User: The target is the response regulator receiver and ANTAR domain-containing protein from Actinomycetes.

Target sequence: MPAPEQIAAALSDITAKLVDGHDADTVLRMITAACTRLLDASATGVMLVDPRGGIRVVAASDERARFVELLQSQIEEGPCVDCIRDDVVVSAVDLARETDRWPEFTPAATAAGYRAVHAIPMRLDNRALGGLNVLFTGTAPWAQWQYDLARTLADLSVLGLSQEGDSRRADRLVEHTLTTMNDRVRLAHATGLVAGSLNLDPERASALIHQHAGAHRTPVRDITRALVDGSLDPAALAPPAEARQERPPAG

Starting minibinder: MSLDEENKLLYIEFLKTITEEEIKELDKLAKIFGGPDINDPDNDDNIDFFAFLVGYFYEKRKKKQ

Advisor: All structures and binding effects here are computed, not measured.

User: Are A51V, F52L and Y56R, in the binder's third helix, likely to make it stickier?

Advisor: The starting baseline has no reliable pose to read contacts from, and the prediction is no, likely less sticky. The mutant cannot be placed with confidence either, so contacts do not explain the decline.

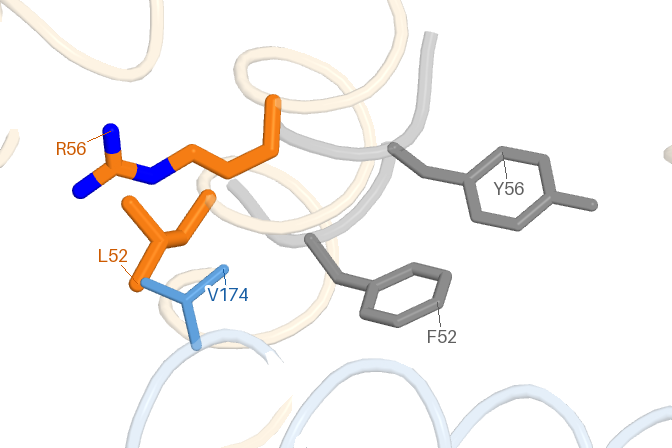
F52L and Y56R near target V174, with old side chains gray, new ones orange and target residues blue. Here and below, any dashes link polar atoms that lie close in one sampled model; the text follows the consensus of the predictions, so the two can differ.

User: For I12K in helix 1, where the isoleucine's contacts are unknown, which way does binding move?

Advisor: Upward: predicted binding improves, and this mutant becomes the baseline. The binder now takes a defined pose, although K12 makes no lasting target contact. Replacing a hydrophobic side chain with a charged one may favor one fold or orientation.

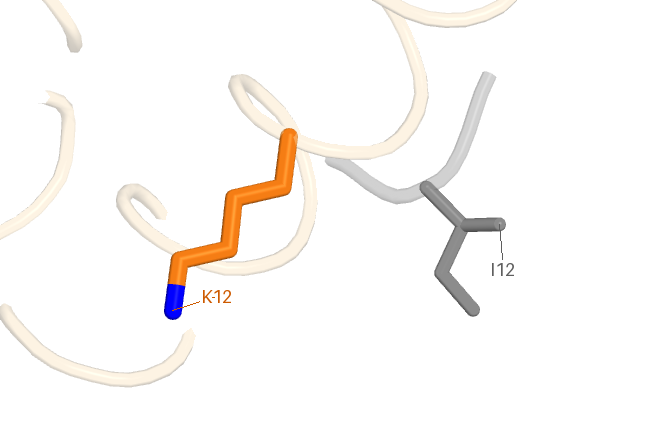
I12K, with no target residue close enough to draw.

User: Are L3V, D48E and E59A together harmful or helpful?

Advisor: Binder L3 lies against target N182, V185 and R186, D48 forms a salt bridge with target R184, and E59 rests on target L193, G196 and S197. The mutations are predicted to help, and all three are kept. The pose shifts and V3 lacks the R186 contact, while E48 and A59 retain their partners. This mutant alone cannot apportion the credit.

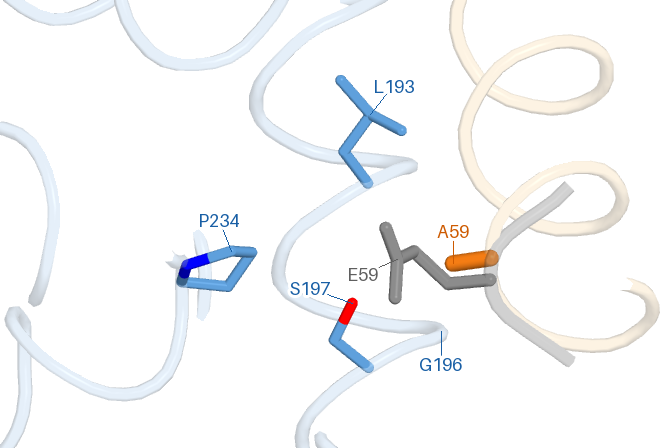
E59A with target L193, G196, S197 and P234.

User: How would binding shift with E48D alone, shortening the binder residue paired with target R184?

Advisor: It is predicted to weaken sharply, leaving no reliable pose. Aspartate can form that salt bridge, as the previous baseline shows, so charge is not the whole story. Glutamate's extra methylene probably lets it reach the arginine while the rest of helix 3 sits comfortably.

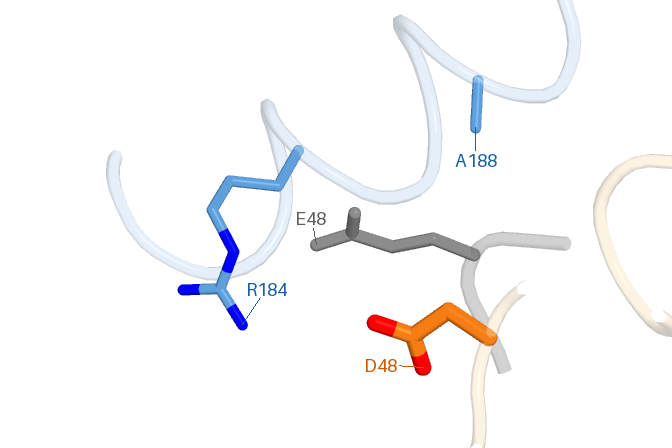
E48D with target R184 and A188.

User: Is binding enhanced by A51W, F52L and G55M?

Advisor: Along binder helix 3, A51 meets target H189, F52 covers target T191, G192, A195 and P202, and G55 grazes target H189, G192 and L193. Predicted binding is greatly diminished, with no dependable pose. Tryptophan and methionine may crowd a close approach between helices, and leucine offers less surface than phenylalanine, but these effects are not separated.

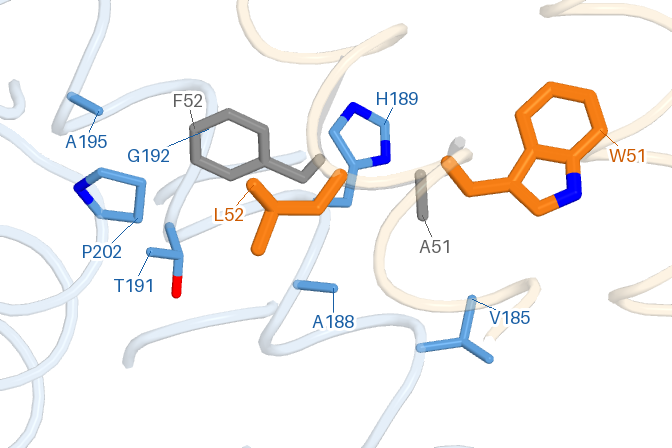
F52L and A51W with target residues including A188, H189, G192 and P202.

User: Binder V3 touches target N182 and V185, and V54 brushes target H189. Are V3H and V54N likely to make the binder stickier?

Advisor: No, it is expected to be far less sticky. H3 has no stable contact, N54 still brushes H189, and a shifted pose brings binder I32 against target D201 and P202. Losing valine's packing in helix 1 or making position 54 polar could be responsible.

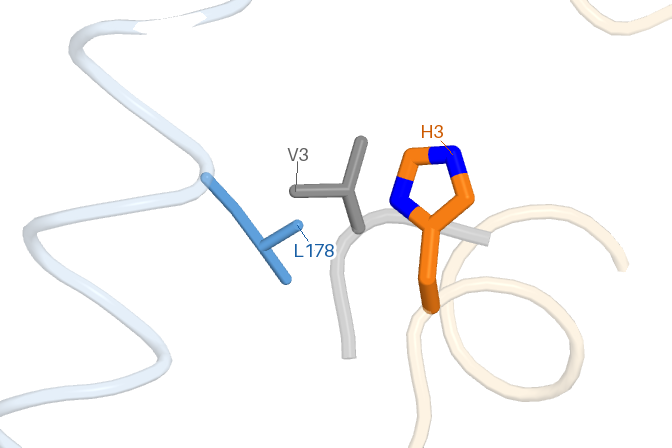
V3H with target L178.

User: Binder N7 rests on target V185, while K60 touches target G196 and hydrogen-bonds to N199. In which direction do N7L and K60Q take binding?

Advisor: Upward in the predictions, making this the baseline. L7 reaches target H189 as well as V185, and Q60 hydrogen-bonds to both N199 and the G196 backbone. Binder V3 and E48 gain contacts with target R186 and A188 respectively, and binder K63 bonds to N199. Leucine plausibly suits the nonpolar valine, and glutamine's amide the exposed backbone, though either might drive the gain.

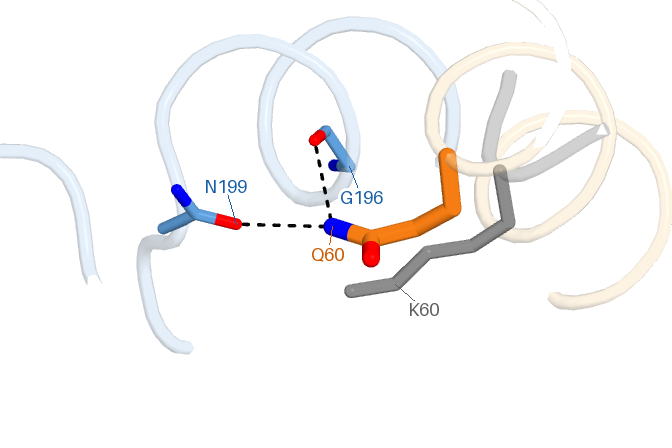
K60Q with target G196 and N199.

User: Is the pair F52M and Y56H harmful or helpful?

Advisor: Binder F52 covers target T191, G192, A195 and P202, while Y56 lies over target G192, A195 and G196, with a backbone hydrogen bond to G192. The pair is predicted to be very harmful, and no trustworthy pose remains. Glycine and alanine leave a shallow surface that large aromatic rings probably cover better than flexible methionine or smaller, more polar histidine.

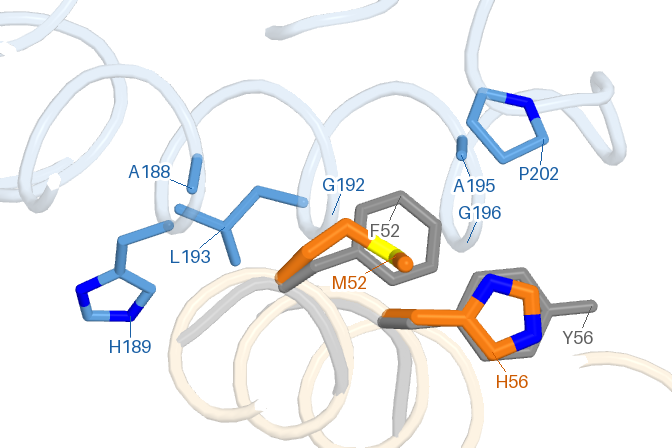
F52M and Y56H with target residues including G192, A195, G196 and P202.

User: How would binding shift if the binder took on L7T, E48D and Y58F?

Advisor: L7 touches target V185 and H189, E48 pairs with target R184 and lies along V185 and A188, and Y58 meets target L193. Binding is expected to weaken. In a different pose, T7 only skims target M181, F58 moves to H189, and D48 keeps just R184, salt bridge included. E48D is a likely contributor, given its effect alone.

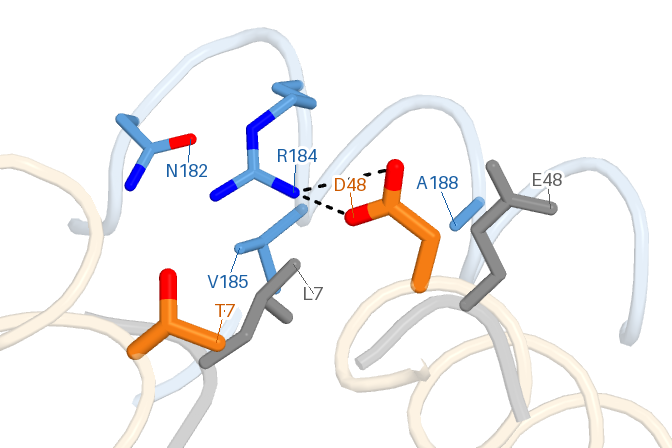
E48D and L7T with target N182, R184, V185 and A188.

User: Is binding enhanced by E48D with V54F? Binder E48 spans target R184, V185 and A188, and V54 only grazes target H189.

Advisor: No, computed binding is much diminished. D48 keeps the salt bridge and A188, but F54 finds no steady partner. As the pose shifts, binder A51 gains target V185, while V3 loses target R186 and L7 loses target H189. The shorter acid again looks unfavorable, though the added ring may also cost something.

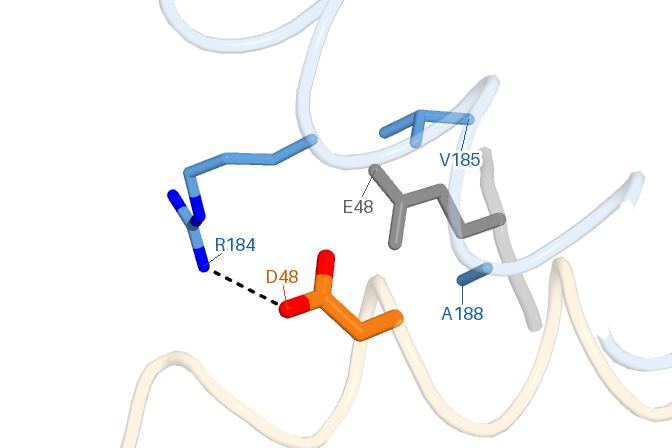
E48D with target R184, V185 and A188.

User: Binder V3 sits against target N182, V185 and R186. Is V3L likely to make it stickier?

Advisor: No, predicted binding is about unchanged, so V3 stays. L3 touches N182 and V185 but not R186, and binder L7 loses V185. Either aliphatic side chain seems adequate here.

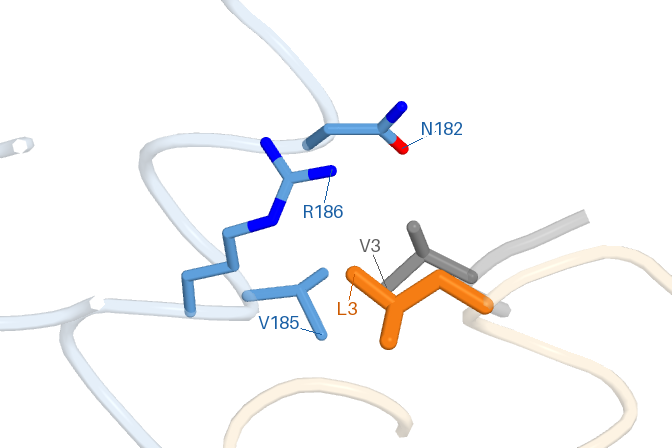
V3L with target N182, V185 and R186.

User: For F52L with K63S, what is the direction of any change?

Advisor: Binder F52 covers target T191, G192, A195 and P202. K63, late in helix 3, rests on target S197 and hydrogen-bonds to N199 and the backbones of G196 and S197. The predicted direction is steeply downward. The pose shifts, L52 touches only target A188 and P202, S63 makes no lasting contact, and binder E48 loses A188. Either the missing ring or the missing hydrogen bonds could explain it.

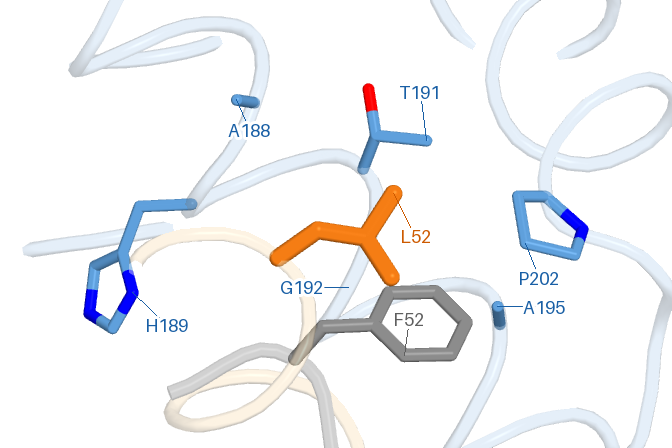
F52L with target A188, H189, T191, G192, A195 and P202.

User: Binder A59 lies against target L193, G196 and S197. Is A59V harmful or helpful?

Advisor: Harmful, according to the prediction. V59 keeps those partners, but the binder moves. Its A51 and G55 gain backbone hydrogen bonds to target H189, while V3, E48 and Y58 lose packing against target R186, R184 and L193 respectively. Valine branches right beside the backbone, which may fit poorly where the helices meet.

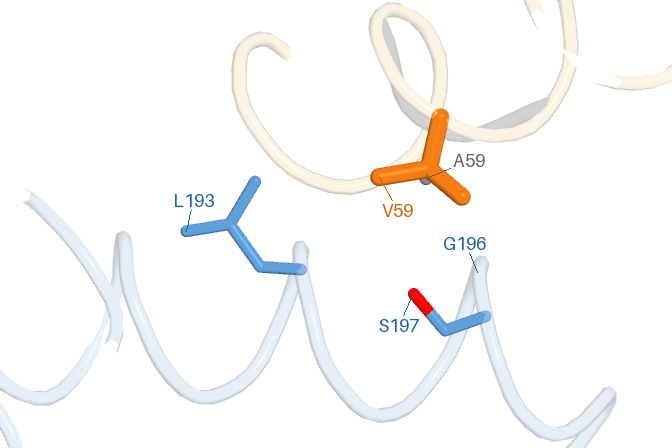
A59V with target L193, G196 and S197.

User: Is binding enhanced by E25W and K63Q? Binder E25, in helix 2, has no regular target partner, and K63 bonds to target G196, S197 and N199.

Advisor: No, predicted binding is greatly diminished, and the mutant cannot be placed reliably. Glutamine lacks lysine's reach and charge, and tryptophan might disturb helix 2, but no contacts are available to settle the cause.

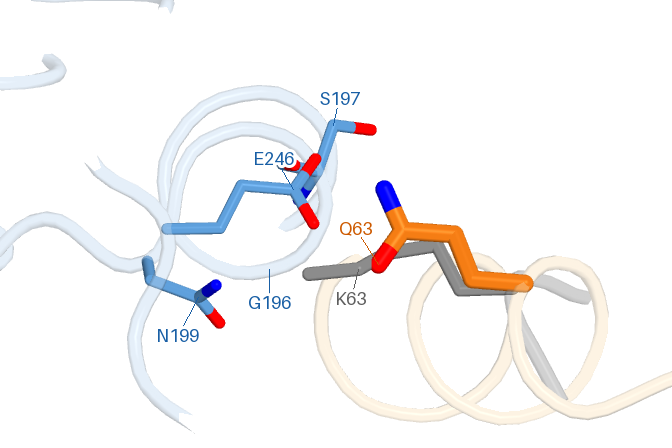
K63Q with target G196, S197, N199 and E246.

User: How would binding shift with L53V and A59E? Binder L53 makes no steady target contact, and A59 meets target L193, G196 and S197.

Advisor: It is predicted to strengthen, and both mutations enter the baseline. V53 stays off the interface and E59 keeps the same partners, while binder V3, L7 and Y58 lose target R186, V185 and L193 respectively. These contacts do not explain the gain. Glutamate may cover the patch more fully without valine's early branch, or V53 may adjust the binder's own packing.

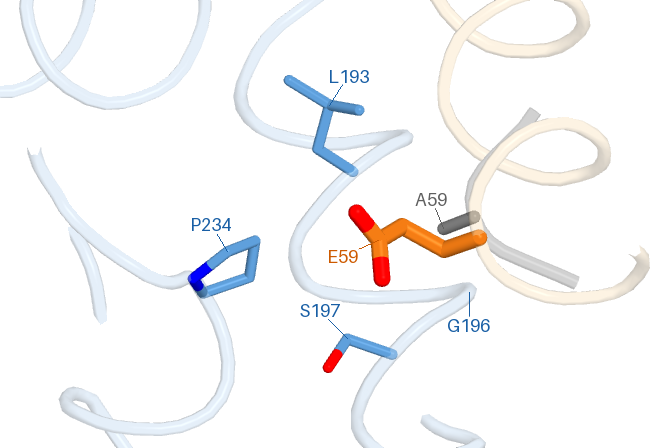
A59E with target L193, G196, S197 and P234.

User: Binder A51 touches target A188 and H189, and G55 skims target H189, G192 and L193. Are A51K and G55E likely to make it stickier?

Advisor: No, it is modelled as far less sticky, with no convincing pose. Like the tryptophan and methionine tried here, these long charged side chains probably lack room, which points to size as the shared problem.

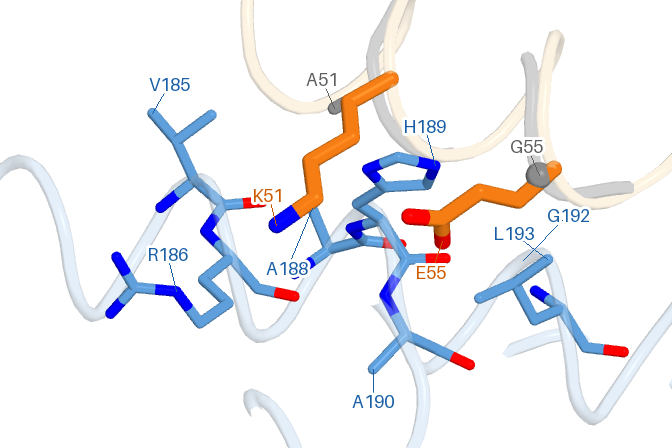
A51K and G55E with target residues including A188, H189, G192 and L193.

User: Binder D4 brushes target V185, and K63 still bonds to target G196, S197 and N199. Which way does binding move with D4I and K63S?

Advisor: No clear change is predicted, so the baseline stands. I4 settles against V185, while S63 gives up lysine's contacts. The new packing may offset that loss, or K63 may matter less than its bonds suggest, which would implicate F52L in the earlier pairing with K63S.

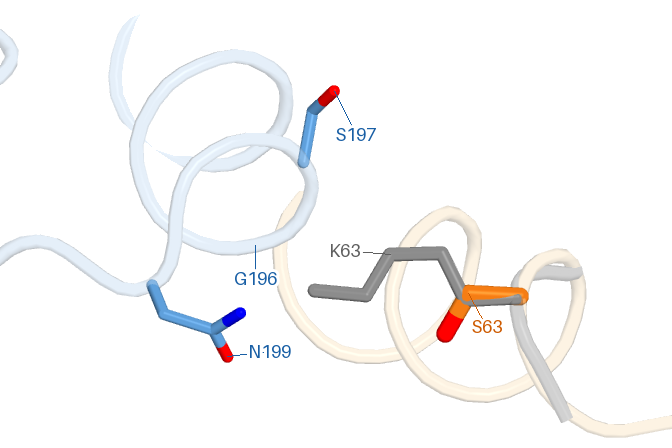
K63S with target G196, S197 and N199.

User: Which design comes out best, and what does this target want?

Advisor: The best carries L3V, N7L, I12K, D48E, L53V and K60Q, with position 59 back at glutamate. It is predicted to bind far better than the start, with a confidently modelled interface.

Final sequence: MSVDEELKLLYKEFLKTITEEEIKELDKLAKIFGGPDINDPDNDDNIEFFAFVVGYFYEQRKKKQ

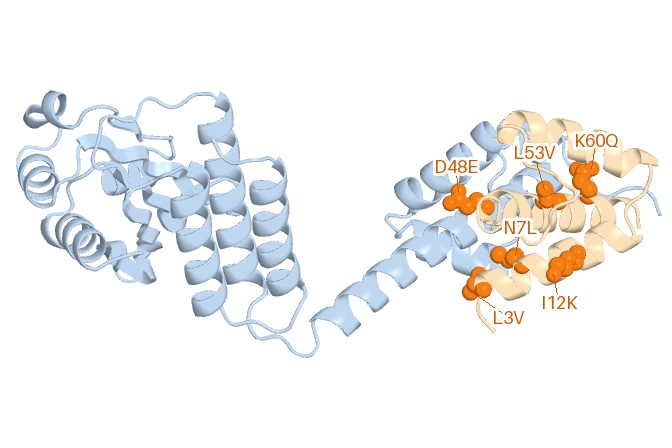
The final complex, with the target pale blue, the binder pale orange and side chains that differ from the start as orange spheres.

The predictions favor a binder whose third helix lies closely along the target from R184 to N199. The clearest preference is glutamate over aspartate at binder position 48, paired with target R184. Small residues at binder 51 and 55 appear to suit the approach to target H189, and aromatic F52 and Y56 the shallow surface around target G192 and A195, although that evidence comes from combined mutations.

Further along, binder E59 lies on target L193, G196 and S197, while Q60 and the possibly replaceable K63 offer hydrogen bonds where the target helix ends. Binder L7 and I47 add nonpolar contact with target H189 and V185 respectively, as I32 and F33 do with target P202. Away from the interface, lysine is favored over isoleucine at binder position 12.

In the binder, the predictions argue against shortening E48, enlarging A51 and G55, giving up the large rings at 52 and 56, or placing valine at 59.